Researcher: The target is holo-[acyl-carrier-protein] synthase from Alphaproteobacteria: MIIGIGTDICEINRIQPGEGFANKILSESEQEVLKAKKNKQVYLAKRFAAKEAISKAFGCGIGSKLSFKDISILNNEAGAPYVEISETAKSKLVDFSSIHISISDEKNYAIAYVIVEKI

The starting nanobody, numbered sequentially along its chain, is: QVQLVESGGGLVQAGGSLRLSCAASGFTDGILTMAWYRQAPGKEREWVAAINARTGEIRYADSVKGRFTISRDNAKNTVYLQMNSLKPEDTAVYYCNVWKRVSPHRAQLYWGQGTQVTVSA

Here is the predicted structure of the unmutated complex.
Amino acid sequence: MIIGIGTDICEINRIQPGEGFANKILSESEQEVLKAKKNKQVYLAKRFAAKEAISKAFGCGIGSKLSFKDISILNNEAGAPYVEISETAKSKLVDFSSIHISISDEKNYAIAYVIVEKI
Amino acid sequence: QVQLVESGGGLVQAGGSLRLSCAASGFTDGILTMAWYRQAPGKEREWVAAINARTGEIRYADSVKGRFTISRDNAKNTVYLQMNSLKPEDTAVYYCNVWKRVSPHRAQLYWGQGTQVTVSA
Repeated sequence: MIIGIGTDICEINRIQPGEGFANKILSESEQEVLKAKKNKQVYLAKRFAAKEAISKAFGCGIGSKLSFKDISILNNEAGAPYVEISETAKSKLVDFSSIHISISDEKNYAIAYVIVEKI
Repeated sequence: QVQLVESGGGLVQAGGSLRLSCAASGFTDGILTMAWYRQAPGKEREWVAAINARTGEIRYADSVKGRFTISRDNAKNTVYLQMNSLKPEDTAVYYCNVWKRVSPHRAQLYWGQGTQVTVSA
């Protein structure tokens, strides 16, 4: 059963690619990935949109139940995204079974789409 | 098919030790996190310890730091919880869980059935 959905769209050019913003929104694992990215601004925009969408799907927004650093969005060898949520955040969030995520970008925008289910 | 089978629970005196095991079968790949949770009677379920299968990073809840140790035997696909210096407040049903990527866009949480730990004064 779907218990929440979330989407977010982010204008890429509004994203600050510096270390300050990256430290605010990326987990340690994501910061390691960022080091190898040619287009750091696009990477940051996609993660920002994805994490906002996840927080909307859980119905809590970014805050005390779920921070940006509680979420890691990484890719497997085939390039498909997957979501890691910290155990602290999982213990505070509504009960859930699965997270679906899709992320896309265009020249000027990044968009993320999230479904949270409980079986 | 994914199965999680917990064992090692029982009755122990305060100050004693127990080792819990969680055998994970049916996993070919895609394990992201393996964790232990517990639920005491009349309380909400709480997180205890976790290991990130990708990085090996280990984290503990403050209430168990220094007393509990999580470990993984990759060859047996088993996660353990060594519980030392047990206190009556550690009495709970202990559950393991696995967070796993199941398809390109989906990750899913799997739970074991739980094993009872009882710590007597």

Modeller: Every structure and binding outcome here is predicted, not measured.

Researcher: How does Trp99Tyr, in CDR3, fare against the starting design?

Modeller: It is predicted to fare worse. Both rings hydrogen-bond to the target's Val83 backbone, but tyrosine rests against Val83 while tryptophan reaches target Lys90, Phe96 and Ile99. The larger ring probably covers this greasy patch better. The starting design remains the incumbent.

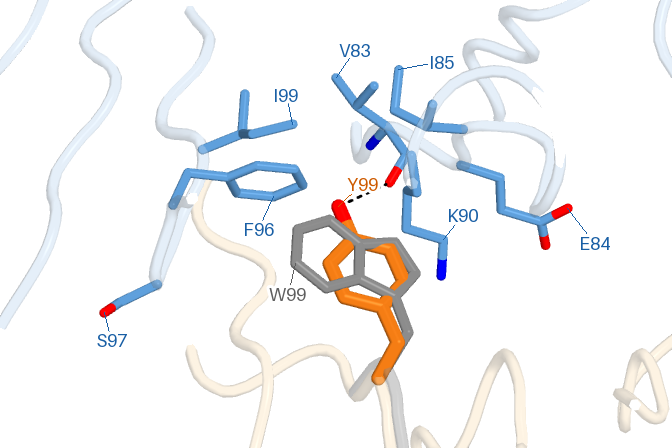
Trp99Tyr near target Val83, Lys90, Phe96 and Ile99, with the old side chain gray, the new one orange and target residues blue. The close-ups each come from a single predicted structure, whose polar contacts are dashed; the text counts only contacts that most of the models share.

Researcher: Is binding predicted to improve with Pro104Ala and Arg106Pro in CDR3?

Modeller: No, it is far worse, with no reliable docking. In the incumbent, Pro104 only grazes the target, while Arg106 lies against target His100. Proline at 106 may distort a stretch that pairs with the target's strand, but the changes aren't separated.

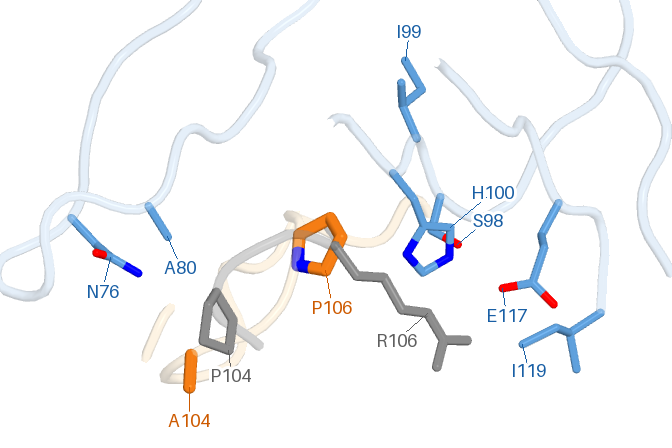
Arg106Pro and Pro104Ala near target Ala80, Ile99 and His100.

Researcher: Are Arg101Leu and Leu109Phe, also in CDR3, expected to increase affinity?

Modeller: No, a large decrease is expected, and the binder's placement becomes uncertain. Arg101 normally leans on target Tyr82, and Leu109 pairs backbones with target Ser97. Either change could be responsible.

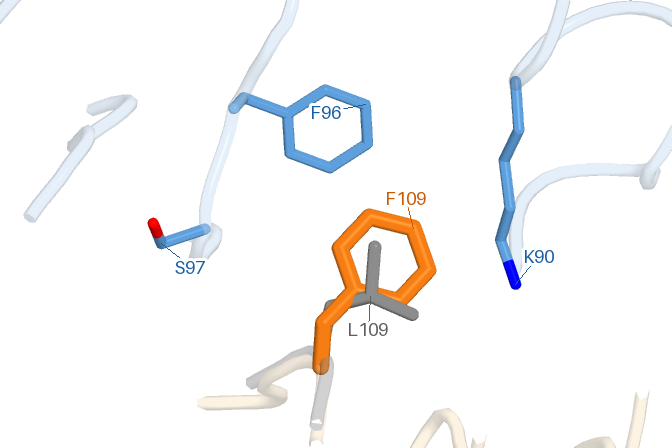
Leu109Phe near target Lys90, Phe96 and Ser97.

Researcher: Quick question: does Arg101Gln help?

Modeller: Yes, predicted binding goes up, making this mutant the incumbent. Glutamine keeps the contact with target Tyr82, and the binder's Arg54 now rests on that ring too. A shorter, neutral polar group may fit better, though the contacts explain little.

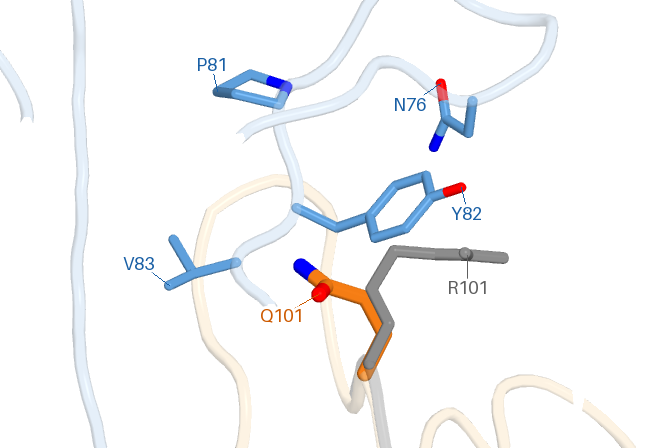
Arg101Gln near target Asn76, Pro81 and Tyr82.

Researcher: Where does Asn52Ser, in CDR2, land relative to the incumbent?

Modeller: On par in the prediction, so Asn52 stays. The shorter serine gives up the hydrogen bond to target Glu84, suggesting that this bond is dispensable.

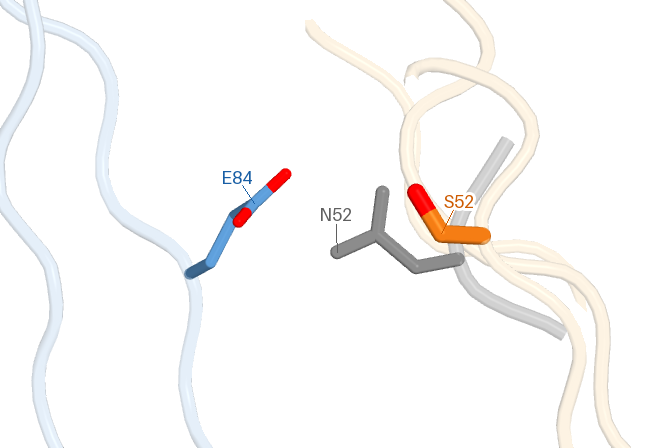
Asn52Ser near target Glu84.

Researcher: How does Asn52Lys with Gln101Trp compare?

Modeller: It is predicted to fare far worse. Lys52 forms a salt bridge with target Glu84, and Trp101 touches target Asn76 and Tyr82. However, the binder's Arg54 loses its hold on both Tyr82 and Glu84, so the new contacts may come at its expense.

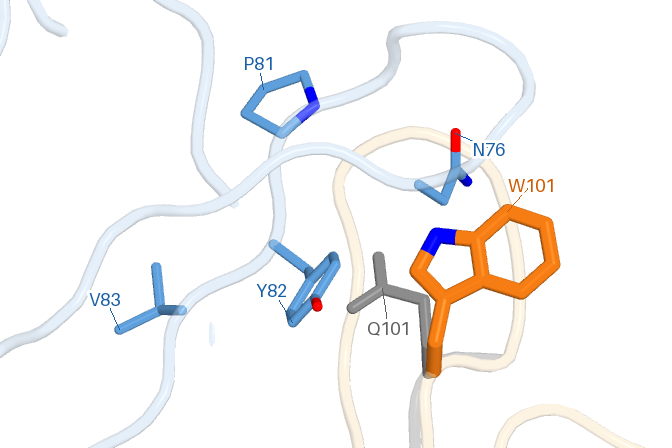
Gln101Trp near target Asn76, Pro81 and Tyr82.

Researcher: Does the binder do better with Arg106Thr and Ala107Leu in CDR3?

Modeller: Yes, better by prediction, and both carry forward. Thr106 adds a hydrogen bond to target His100. Leu107 keeps alanine's backbone pairing with target Ile99 and extends to target Tyr82 and Val83, plausibly filling spare room. The binder's Gln101 also gains hydrogen bonds to target Asn76 and the Pro81 backbone. Neither change can be credited alone.

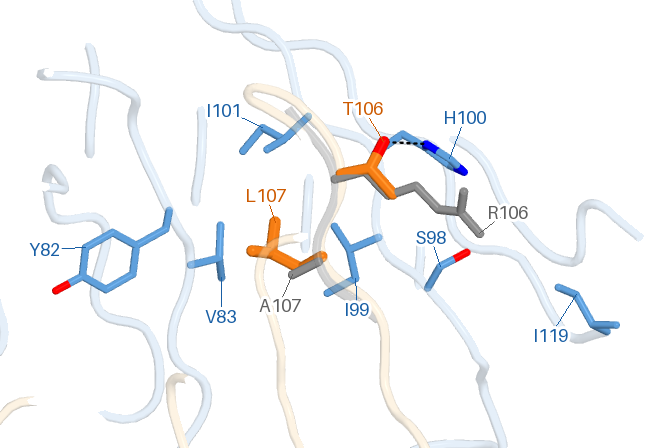
Ala107Leu and Arg106Thr near target Tyr82, Val83, Ile99 and His100.

Researcher: Should Asn52Asp with Arg54Lys, in CDR2, raise affinity?

Modeller: No, a large drop is expected, with no dependable complex. Asp52 would put a negative charge beside target Glu84, and lysine may not reproduce Arg54's hydrogen bond and packing with target Tyr82. Either could matter.

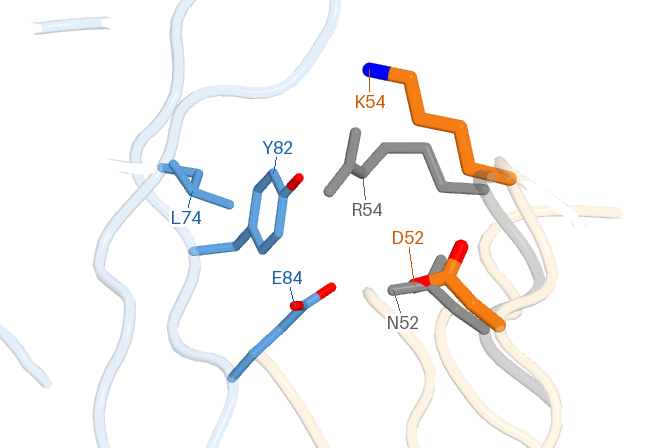
Arg54Lys and Asn52Asp, overlaid on the incumbent's pose, near target Leu74, Tyr82 and Glu84.

Researcher: Does Leu109Pro help?

Modeller: No, predicted binding is far worse, and no convincing arrangement emerges. Leu109 sits against target Phe96 and pairs with the target's Ser97 backbone. Proline lacks an amide hydrogen and restricts the chain, which probably disrupts that pairing.

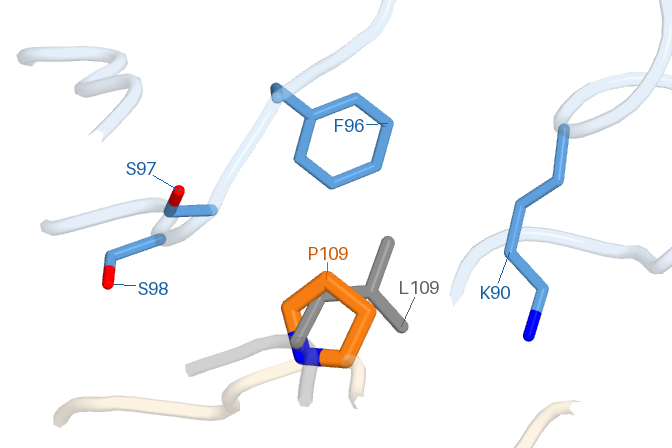
Leu109Pro near target Lys90, Phe96 and Ser97.

Researcher: Where does Gln101Leu land?

Modeller: Far below the incumbent, with no trustworthy predicted docking. Leucine cannot make glutamine's hydrogen bonds to target Asn76 and the Pro81 backbone, so this spot seems to need polarity. That may also explain the earlier Arg101Leu mutant.

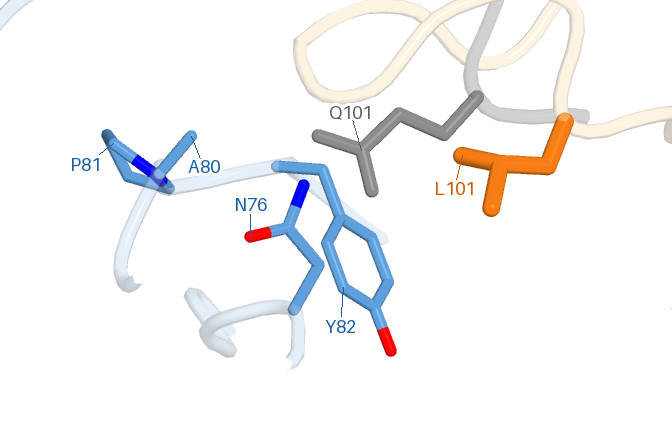
Gln101Leu near target Asn76, Pro81 and Tyr82.

Researcher: How does Leu107His with Gln108Arg, in CDR3, fare?

Modeller: It is predicted to fare better and becomes the incumbent. His107 keeps leucine's contacts, packs against target Ile99 and hydrogen-bonds to the target's Val83 backbone. Arg108 trades a bond to the target's Ser97 backbone for contact with target Ser98. Histidine may suit a greasy site with an available backbone partner, though its contribution isn't isolated.

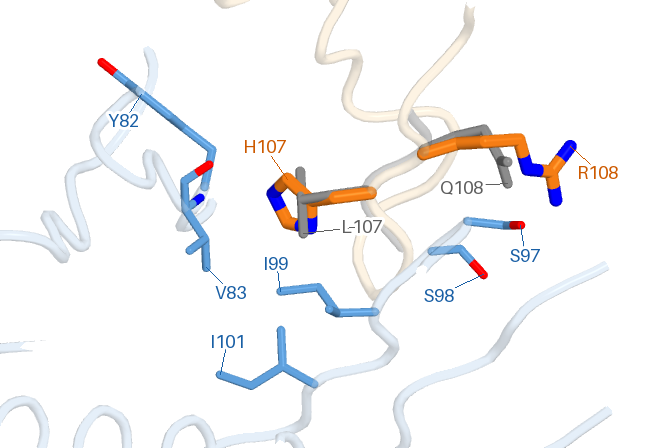
Leu107His and Gln108Arg near target Tyr82, Val83, Ser98 and Ile99.

Researcher: Is binding better with Leu32Ile, in CDR1, and Leu109Gly?

Modeller: No, it is modelled as far worse. Ile32 keeps target Tyr82 and adds Glu84. Gly109 still pairs with target Ser97 but no longer touches Phe96, and the binder's Arg54 loses a salt bridge to target Glu77. Removing leucine's bulk and loosening the backbone is a plausible cause, though Ile32 may contribute.

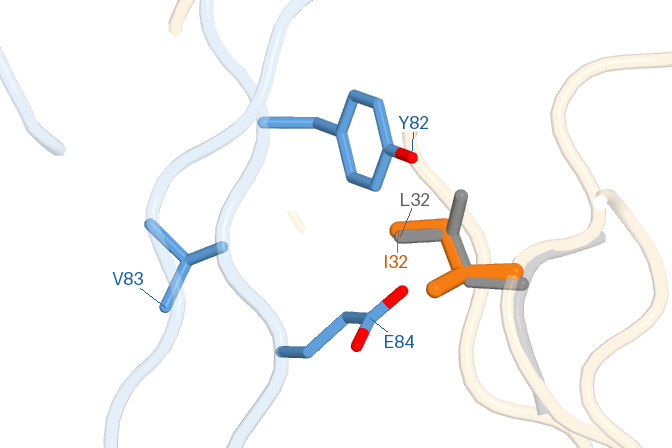
Leu32Ile near target Tyr82, Val83 and Glu84.

Researcher: Are Ala50Val, in CDR2, and Trp99Lys expected to increase affinity?

Modeller: No, a steep decrease is expected, without a credible pose. Valine adds bulk where Ala50 meets target Glu87. Lysine replaces the ring covering target Ile85, Lys90, Phe96 and Ile99, bringing like charges near each other. Given the tyrosine result, I suspect losing tryptophan matters more.

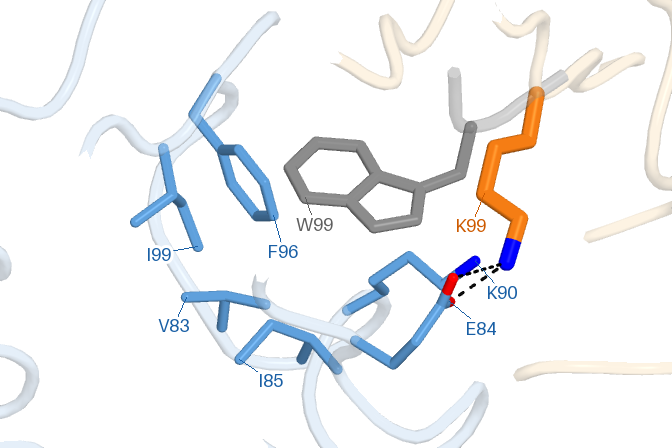
Trp99Lys near target Ile85, Lys90, Phe96 and Ile99.

Researcher: Do Asn97Lys and His107Val, in CDR3, help?

Modeller: No, predicted binding falls sharply. The binder's Asn97 has no steady contact, and lysine there bridges to target Glu87 but sits close to positively charged target Lys90. Val107 loses histidine's packing and hydrogen bond with target Val83. Both effects could outweigh the new salt bridge.

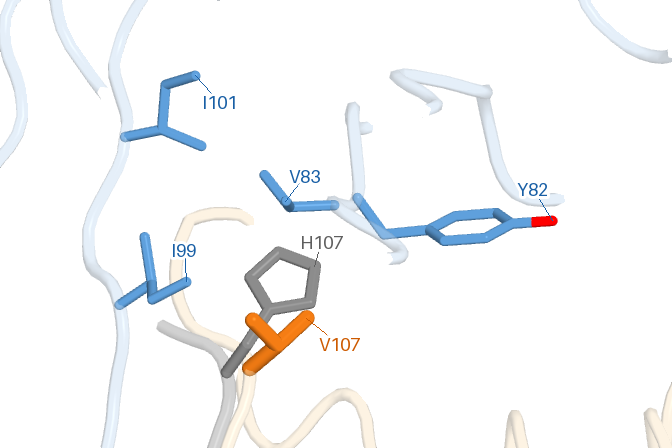
His107Val near target Tyr82, Val83 and Ile99.

Researcher: Where does Ala50Arg land?

Modeller: On par in the prediction, so Ala50 stays. Arginine rests against target Glu87 as alanine does, without forming a salt bridge. The binder's Tyr37 gains contacts with Glu87, to no evident benefit. Position 50 apparently tolerates a long side chain.

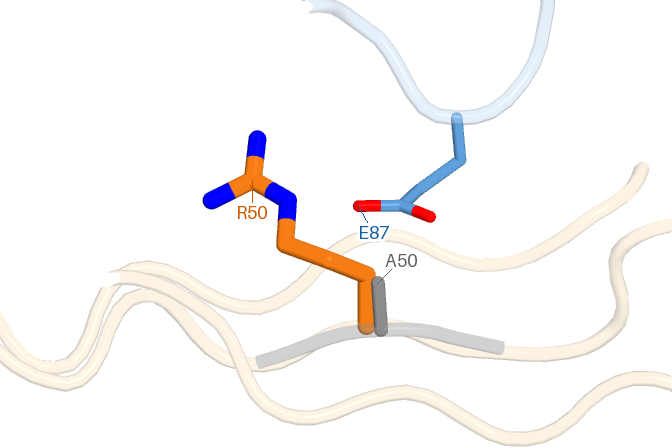
Ala50Arg near target Glu87.

Researcher: How does Gln101Leu with Thr106Pro fare?

Modeller: Far worse, with no well-defined complex predicted. Leucine cannot hydrogen-bond to the target's Pro81 backbone, nor can proline replace threonine's bond to target His100. Leu101 has a similar effect alone, so this says little about proline.

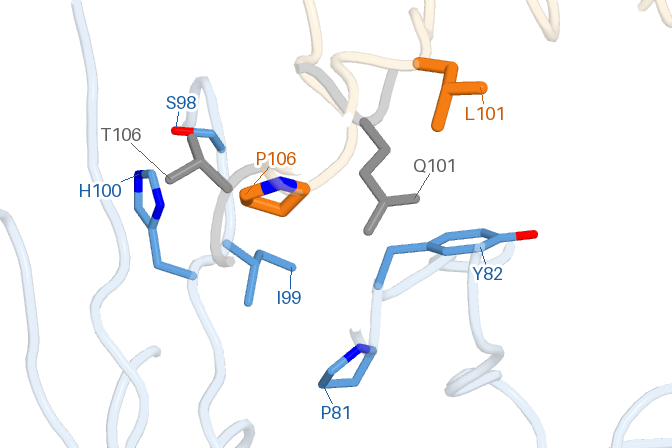
Thr106Pro and Gln101Leu near target Pro81, Tyr82 and His100.

Researcher: Is binding better with Thr33Tyr, in CDR1, and His107Trp?

Modeller: No, it is predicted to be far worse. Thr33 hardly meets the target, whereas tyrosine lies against target Glu84. Trp107 reaches target Ile101 but loses the hydrogen bond to the target's Val83 backbone, and the binder's Arg54 loses its bridge to target Glu77. The added bulk may not compensate for those polar contacts.

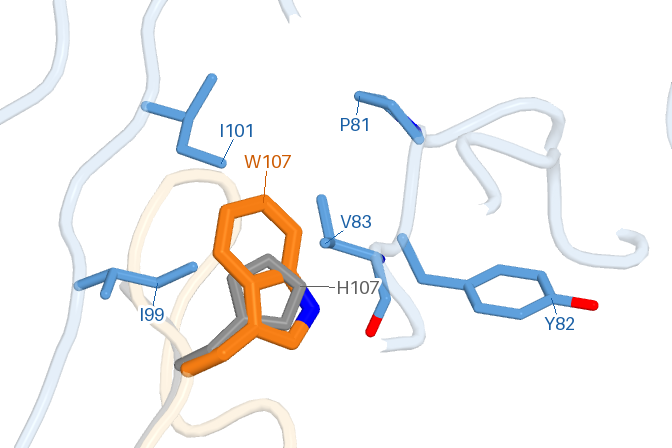
His107Trp near target Tyr82, Val83, Ile99 and Ile101.

Researcher: Which design is best overall?

Modeller: The incumbent, which differs from the start by Arg101Gln, Arg106Thr, Ala107His and Gln108Arg. It is predicted to bind far better, with a confidently modelled interface: QVQLVESGGGLVQAGGSLRLSCAASGFTDGILTMAWYRQAPGKEREWVAAINARTGEIRYADSVKGRFTISRDNAKNTVYLQMNSLKPEDTAVYYCNVWKQVSPHTHRLYWGQGTQVTVSA

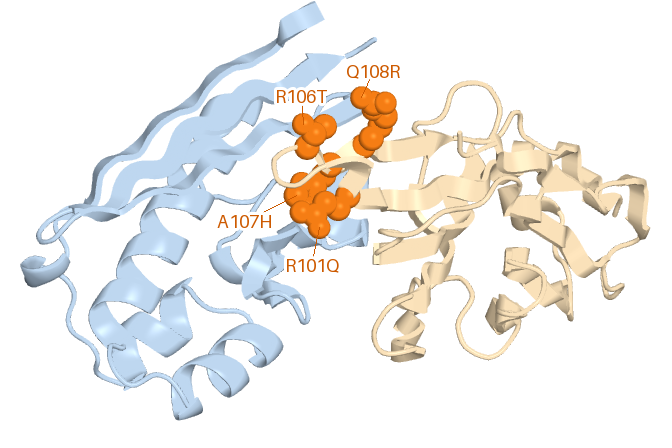
The final complex, with the target pale blue, the binder pale orange and changed side chains as orange spheres.

Researcher: What does this target want from a binder?

Modeller: The predictions favor a CDR3 that pairs along the target's strand, with binder positions 105, 107 and 109 bonding to the backbones of target Ile101, Ile99 and Ser97. They favor tryptophan at binder 99 and leucine at 109 against the greasy patch around target Phe96, and neutral, polar glutamine at 101 beside target Pro81 and Tyr82.

With less certainty, because the changes come in pairs, they favor threonine at binder 106 for target His100, histidine at 107 to both pack and hydrogen-bond at target Val83, arginine at 108 against target Ser98, and keeping Arg54 for target Glu77 and Tyr82. Binder positions 50 and 52 allow some variation.

They argue against proline in the pairing stretch, leucine at binder 101, a smaller side chain at 99, and probably new charges or bulk that cost existing contacts.